# A nanobody against a phage junction endonuclease

The target was a crossover junction endodeoxyribonuclease from an unclassified Caudoviricetes virus, or possibly one domain of it. Its binding site combined a helical surface with neighbouring strands and loops.

Target sequence: MTIEFTVPYPVRKSAWTKRYGFNAYWAGKKPCVRAADARDLEALVRLCLRQQGIPVRLFEKPVTISFWHNTRMDIDNHAAIEKMTVDAIKGWLLRNDDRRHYREKHSFFHDENYMRVVISDEA

Starting nanobody: EVQLQASGGGLVQAGGSLRLSCAASRSISEILAMGWYRQAPGKQRELVASIFQNGLTFYPDSVKGRFAISRDNAENTVYLQMNSLKPEDTAVYYCNTYVNVTEEFWGQGTQVTVSS

Both chains are numbered sequentially, without an antibody numbering scheme. All structures and outcomes here were predicted by a model and may not reflect real binding.

On the target, the helical surface ran from R39 to Q52, with residues T6 to V11, N113 and Y114 alongside. Each variant was built on the best design so far, the incumbent, and compared with it. Substitutions always refer to the binder.

## The CDR loops along the target helix

The first variant, V101P, changed a CDR3 valine that rested on target A43 and L44. Carrying it, the binder was predicted to attach more firmly, and it became the incumbent. Proline kept both contacts and added target L47, although binder Y98 lost a hydrogen bond to target R50. The ring probably suited this nonpolar patch and may also have stiffened the loop.

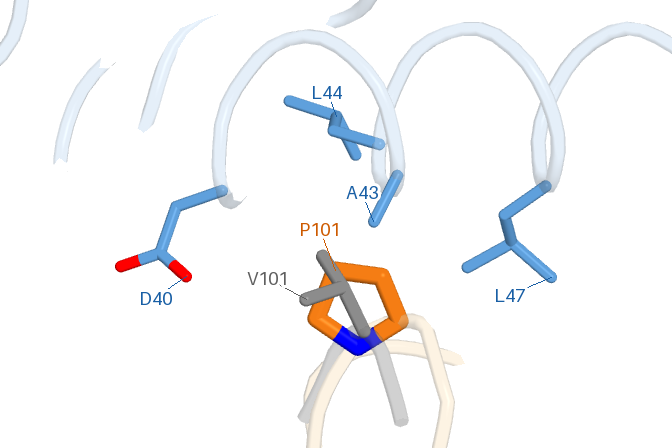
V101P with target D40, A43, L44 and L47; close-ups show the old side chain in gray, the new one in orange and target residues in blue. Each close-up shows one of several predicted models, with close polar atoms joined by dashes; some don't hold up in repeat predictions, and the text doesn't count them.

Next came A33Y/Q53Y. In CDR1, A33 had no consistent contact, while Q53 in CDR2 touched target V11. Relative to the incumbent, predicted binding deteriorated, and the pair was dropped. Y33 hydrogen-bonded to target Q51, and Y53 lay along target Y9, P10 and V11, bonding to the Y9 backbone. These added contacts did not explain the loss, and neither tyrosine could be blamed individually.

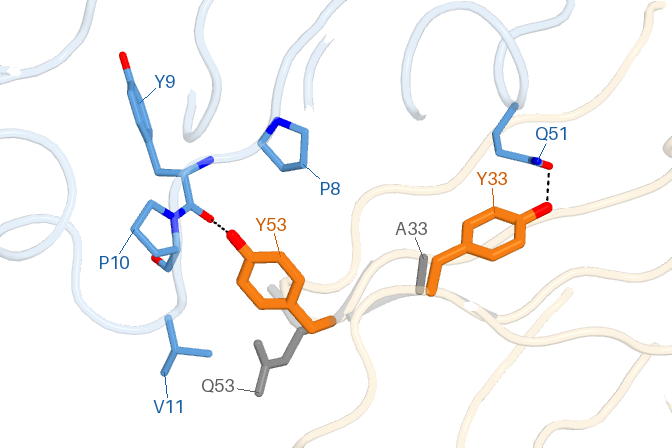
A33Y/Q53Y with target P8, Y9, P10, V11 and Q51.

A33T placed a smaller side chain at the same unengaged alanine. For this variant, computed binding was higher, and it was kept. The threonine only grazed target L47 and Q51, but CDR2 gained packing, including against target V11 and N113, while binder Y37 lost a hydrogen bond to target Q51. The benefit may have come from a subtle reseating of the binder.

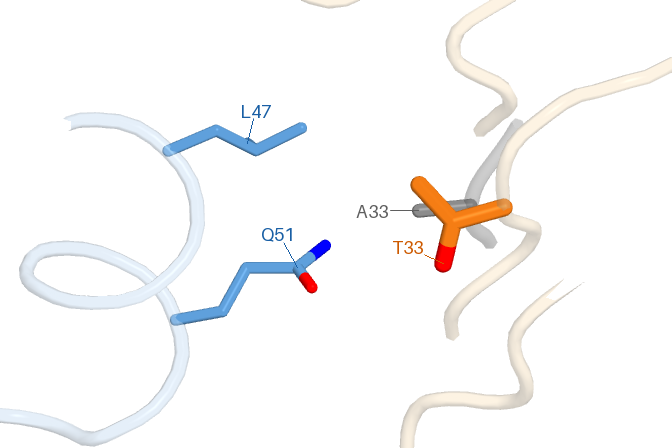
A33T with target L47 and Q51.

T102Y replaced a CDR3 threonine that just brushed target A43. Applied to this binder, it was predicted to be beneficial and was carried forward. The tyrosine lay against target D40 and A43 and hydrogen-bonded to D40 and the R39 backbone. Binder T33 also engaged target L47 and Q51, though CDR2 gave up some contacts. A long ring with a polar tip apparently reached surface that threonine could not.

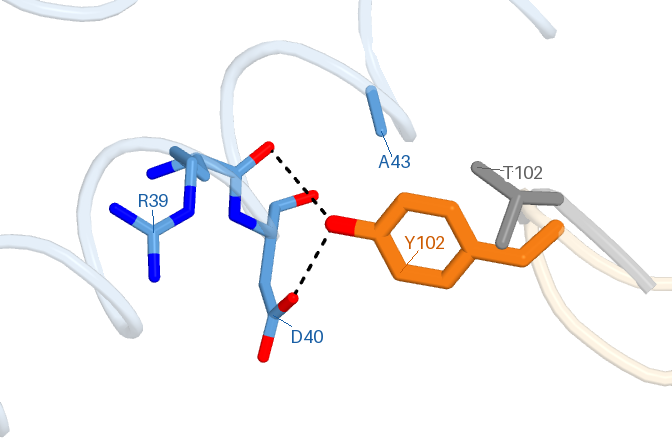
T102Y with target R39, D40 and A43.

## The CDR2 flank and the CDR3 contacts

F58H altered a CDR2 phenylalanine that leaned on target Q52. Grafting it onto the incumbent left the modelled grip about the same, so F58 stayed. Histidine met the same glutamine, suggesting that this spot accepted a more polar ring without rewarding it.

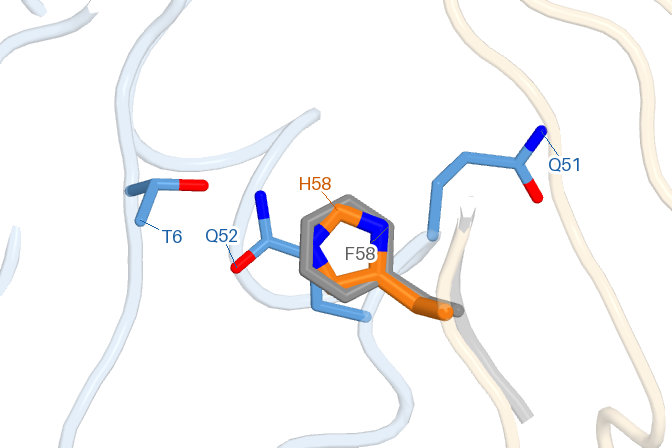
F58H with target T6, Q51 and Q52.

Y98Q removed a CDR3 ring that covered target L47 and Q51 and hydrogen-bonded to R50. With glutamine there, the binder was expected to attach far less firmly, and the variant was discarded. Q98 still touched target L47 and bonded to R50, but lost Q51, and binder T33 and Y37 lost contacts too. The ring's packing therefore seemed to matter more than the hydrogen bond.

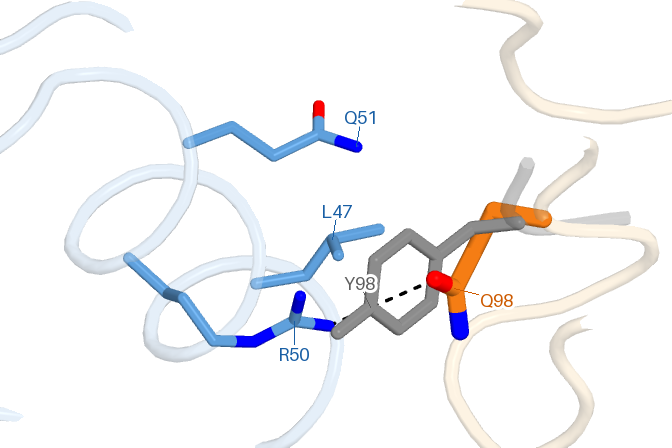
Y98Q with target L47, R50 and Q51.

F58Y/P101G changed both the ring on target Q52 and the proline on target A43, L44 and L47. Predicted binding deteriorated sharply, and the incumbent stood. Y58 still met Q52, whereas G101 made no lasting contact and binder Y102 lost its hydrogen bond to target D40. A bare, flexible glycine was a plausible cause, but this pair alone could not establish that.

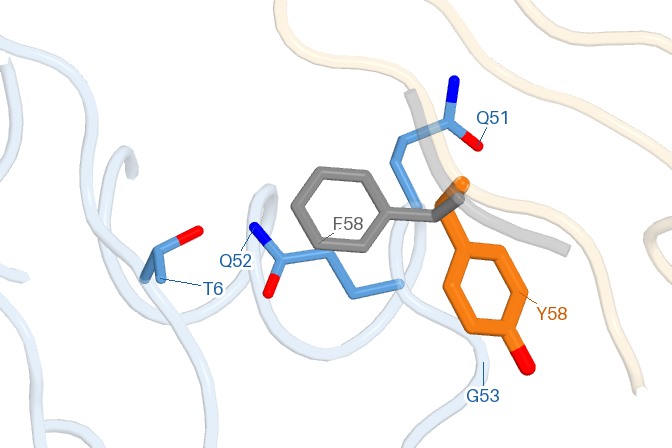
F58Y with target T6, Q51, Q52 and G53.

Y102D swapped out the tyrosine that engaged target R39, D40 and A43. Computed binding was much lower, so Y102 was retained. Aspartate scarcely reached A43 and made neither hydrogen bond. Like the original threonine it was probably too short, and its negative charge may also have been unwelcome near target D40.

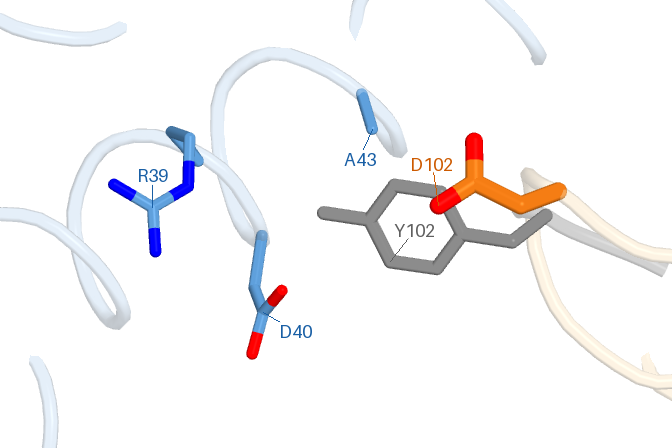
Y102D with target R39, D40 and A43.

## Between the target's helix and strand

L32Y/Q53I changed a CDR1 leucine that touched target L47 and a CDR2 glutamine by then only skimming target V11. The pair was predicted to benefit binding and became the new incumbent. Y32 bridged the site, contacting target P8, L44, L47 and C48 and hydrogen-bonding to the P8 backbone, while I53 settled against V11. Both plausibly matched their nonpolar surroundings, but their contributions were not separated.

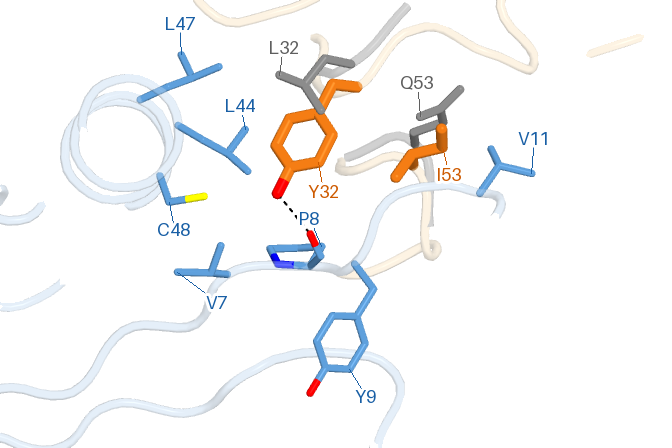
L32Y/Q53I with target P8, Y9, V11, L44, L47 and C48.

Y32I then replaced that bridging tyrosine with a branched, nonpolar residue. This loosened the modelled grip and was not kept. Of the tyrosine's partners, isoleucine held only target L44, and binder P101 slipped off target L47. Despite a few gains elsewhere, hydrophobicity without reach appeared insufficient.

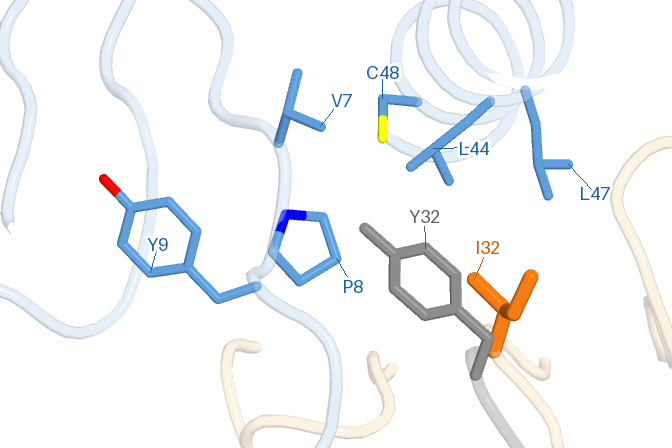
Y32I with target P8, L44, L47 and C48.

Y32H tried a smaller ring in place of the one spanning target P8, L44, L47 and C48. The binder was expected to attach much less firmly, and tyrosine stayed. Histidine touched only L44, while binder T33 and F52 also lost contacts. Aromatic character alone was apparently not enough to bridge the gap.

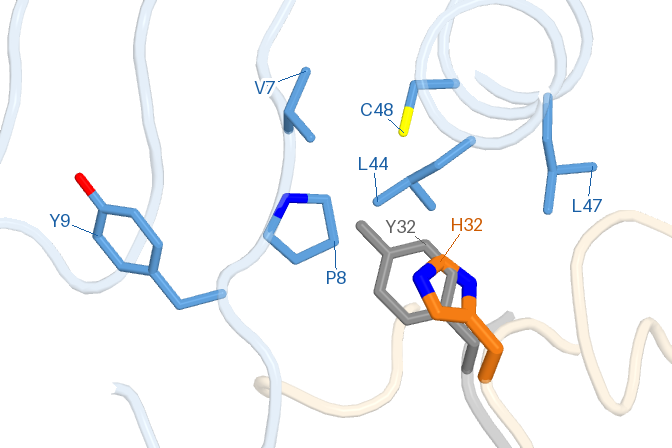
Y32H with target P8, L44, L47 and C48.

F58Y returned on its own, adding a hydroxyl to the ring on target Q52. Predicted binding persisted essentially unchanged, and the incumbent remained. Y58 also reached target G53, while binder T33 and F52 each lost a contact. Although the background had changed, this pointed to P101G as the likely problem in the earlier pair.

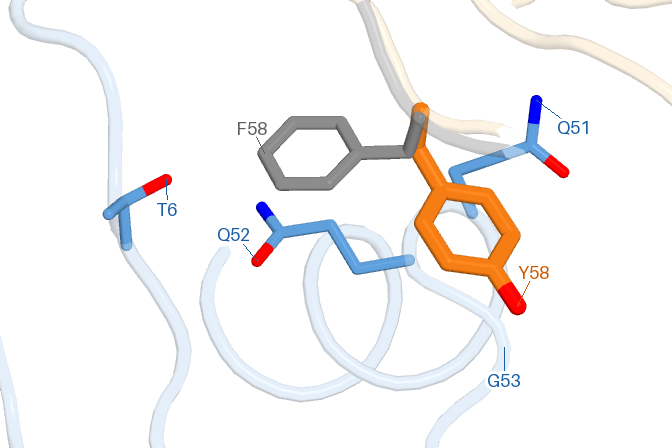
F58Y with target T6, Q51, Q52 and G53.

## Around target L47 and Q51

G35E introduced a side chain at a CDR1 glycine that lay just within reach of target Q51. Computed binding was far lower, and the variant was rejected. The model could not place the binder confidently, so there were no new contacts to interpret. A long, charged residue may simply have had no room there.

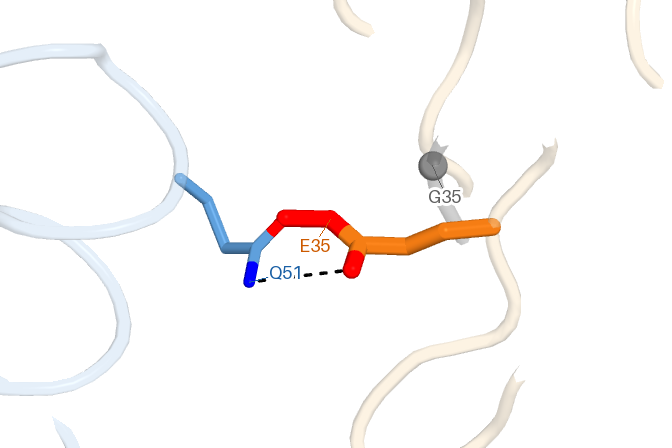
G35E with target Q51.

T33D changed the threonine that now touched target L47 and Q51 and hydrogen-bonded to the latter. It was predicted to be detrimental and was set aside. Aspartate kept the Q51 interactions, but both it and binder P101 lost target L47. New hydrogen bonds elsewhere did not compensate, suggesting that threonine's methyl group suited the leucine better than a carboxylate did.

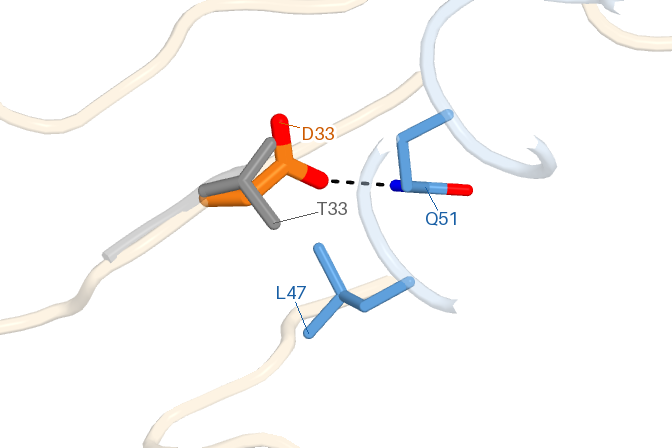
T33D with target L47 and Q51.

Y32R offered a long, positive side chain instead of the tyrosine linking target P8 to L44, L47 and C48. The modelled grip loosened greatly, and the incumbent held. Arginine contacted only target L47, which binder P101 no longer touched. Length was probably of little use in a flexible, charged residue facing a largely nonpolar surface.

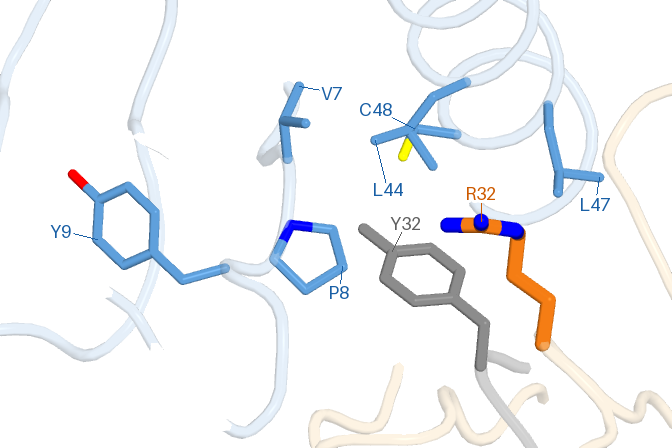
Y32R with target P8, L44, L47 and C48.

Y32D put a short, negative residue in place of the same tyrosine, with its P8 hydrogen bond and helix contacts. The binder was expected to attach less firmly, so this too was dropped. Aspartate made only glancing contact with target L44 and L47. Every replacement had lost the link to target P8, a likely shared cause, though the contacts did not explain why histidine and arginine cost more.

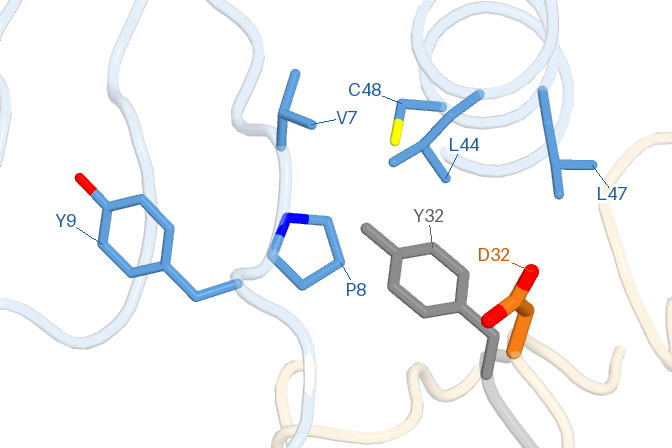
Y32D with target P8, L44, L47 and C48.

Y98W/N100V changed two CDR3 residues: the tyrosine on target L47 and Q51, and an asparagine that grazed L47. Predicted binding deteriorated, and neither substitution was adopted. W98 kept the tyrosine's partners and added target R50, but V100 found no stable partner and binder P101 lost target L47. Either change could have disturbed the loop.

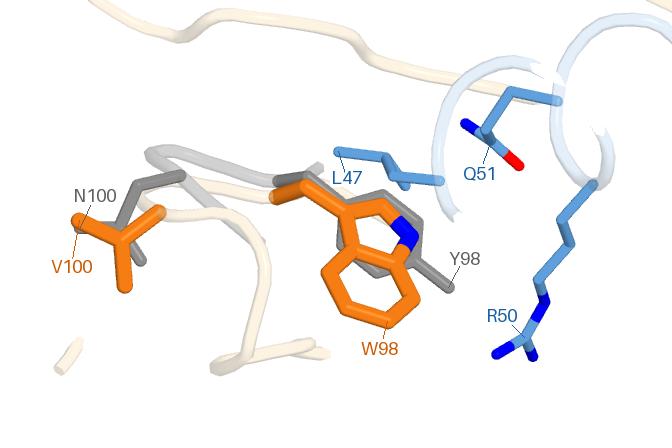
Y98W/N100V with target L47, R50 and Q51.

F52H/Y98W altered a CDR2 phenylalanine touching target P8, C48, Q51 and Q52, along with the tyrosine on target L47 and Q51. Computed binding was lower, and the incumbent was kept. H52 held P8 and Q51 and hydrogen-bonded to Q52, but lost C48. W98 again added target R50, and binder P101 again lost target L47. That repetition hinted that tryptophan crowded the loop, although it was never tested alone.

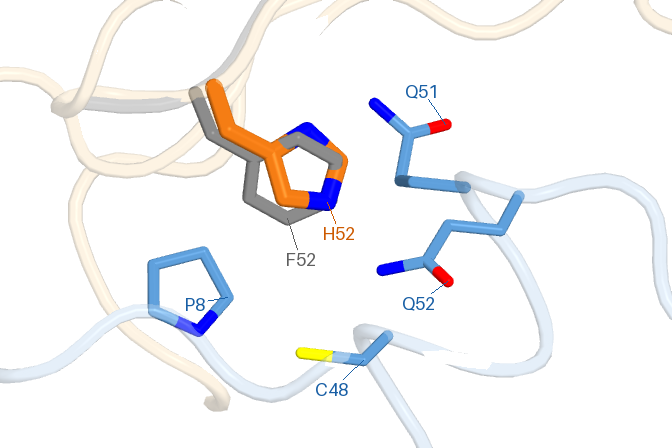
F52H with target P8, C48, Q51 and Q52.

## The interface as a whole

The best design carried L32Y/A33T/Q53I/V101P/T102Y. It was predicted to bind far better than the starting nanobody, with a confidently modelled interface.

Final nanobody: EVQLQASGGGLVQAGGSLRLSCAASRSISEIYTMGWYRQAPGKQRELVASIFINGLTFYPDSVKGRFAISRDNAENTVYLQMNSLKPEDTAVYYCNTYVNPYEEFWGQGTQVTVSS

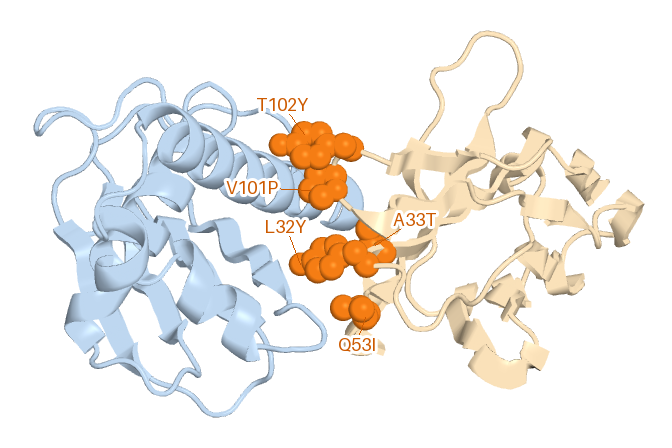
The final complex, with the target in pale blue, the binder in pale orange and side chains that differ from the start as orange spheres.

The predictions favored close packing along the target helix, led by three binder tyrosines. Y32 linked target P8 to L44, L47 and C48; Y98 covered target L47 and Q51; and Y102 reached target D40 and A43. Compact side chains completed that surface, with proline preferred at binder position 101 and threonine at 33.

Around them, binder Y37 and S50 hydrogen-bonded to target Q51, and F52 lay across target P8, C48, Q51 and Q52. Binder I53, N54 and L56 met target V11, N113 and Y114, respectively, though their individual value was not tested. Binder position 58 accepted all three rings tried.

The predictions argued against the charged residues tried at binder positions 32, 33, 35 and 102, and against giving up any of the three tyrosines. More tentatively, they disfavored glycine at 101 and tryptophan at 98. Above all, they favored preserving the packing around target L47 over adding hydrogen bonds at its expense.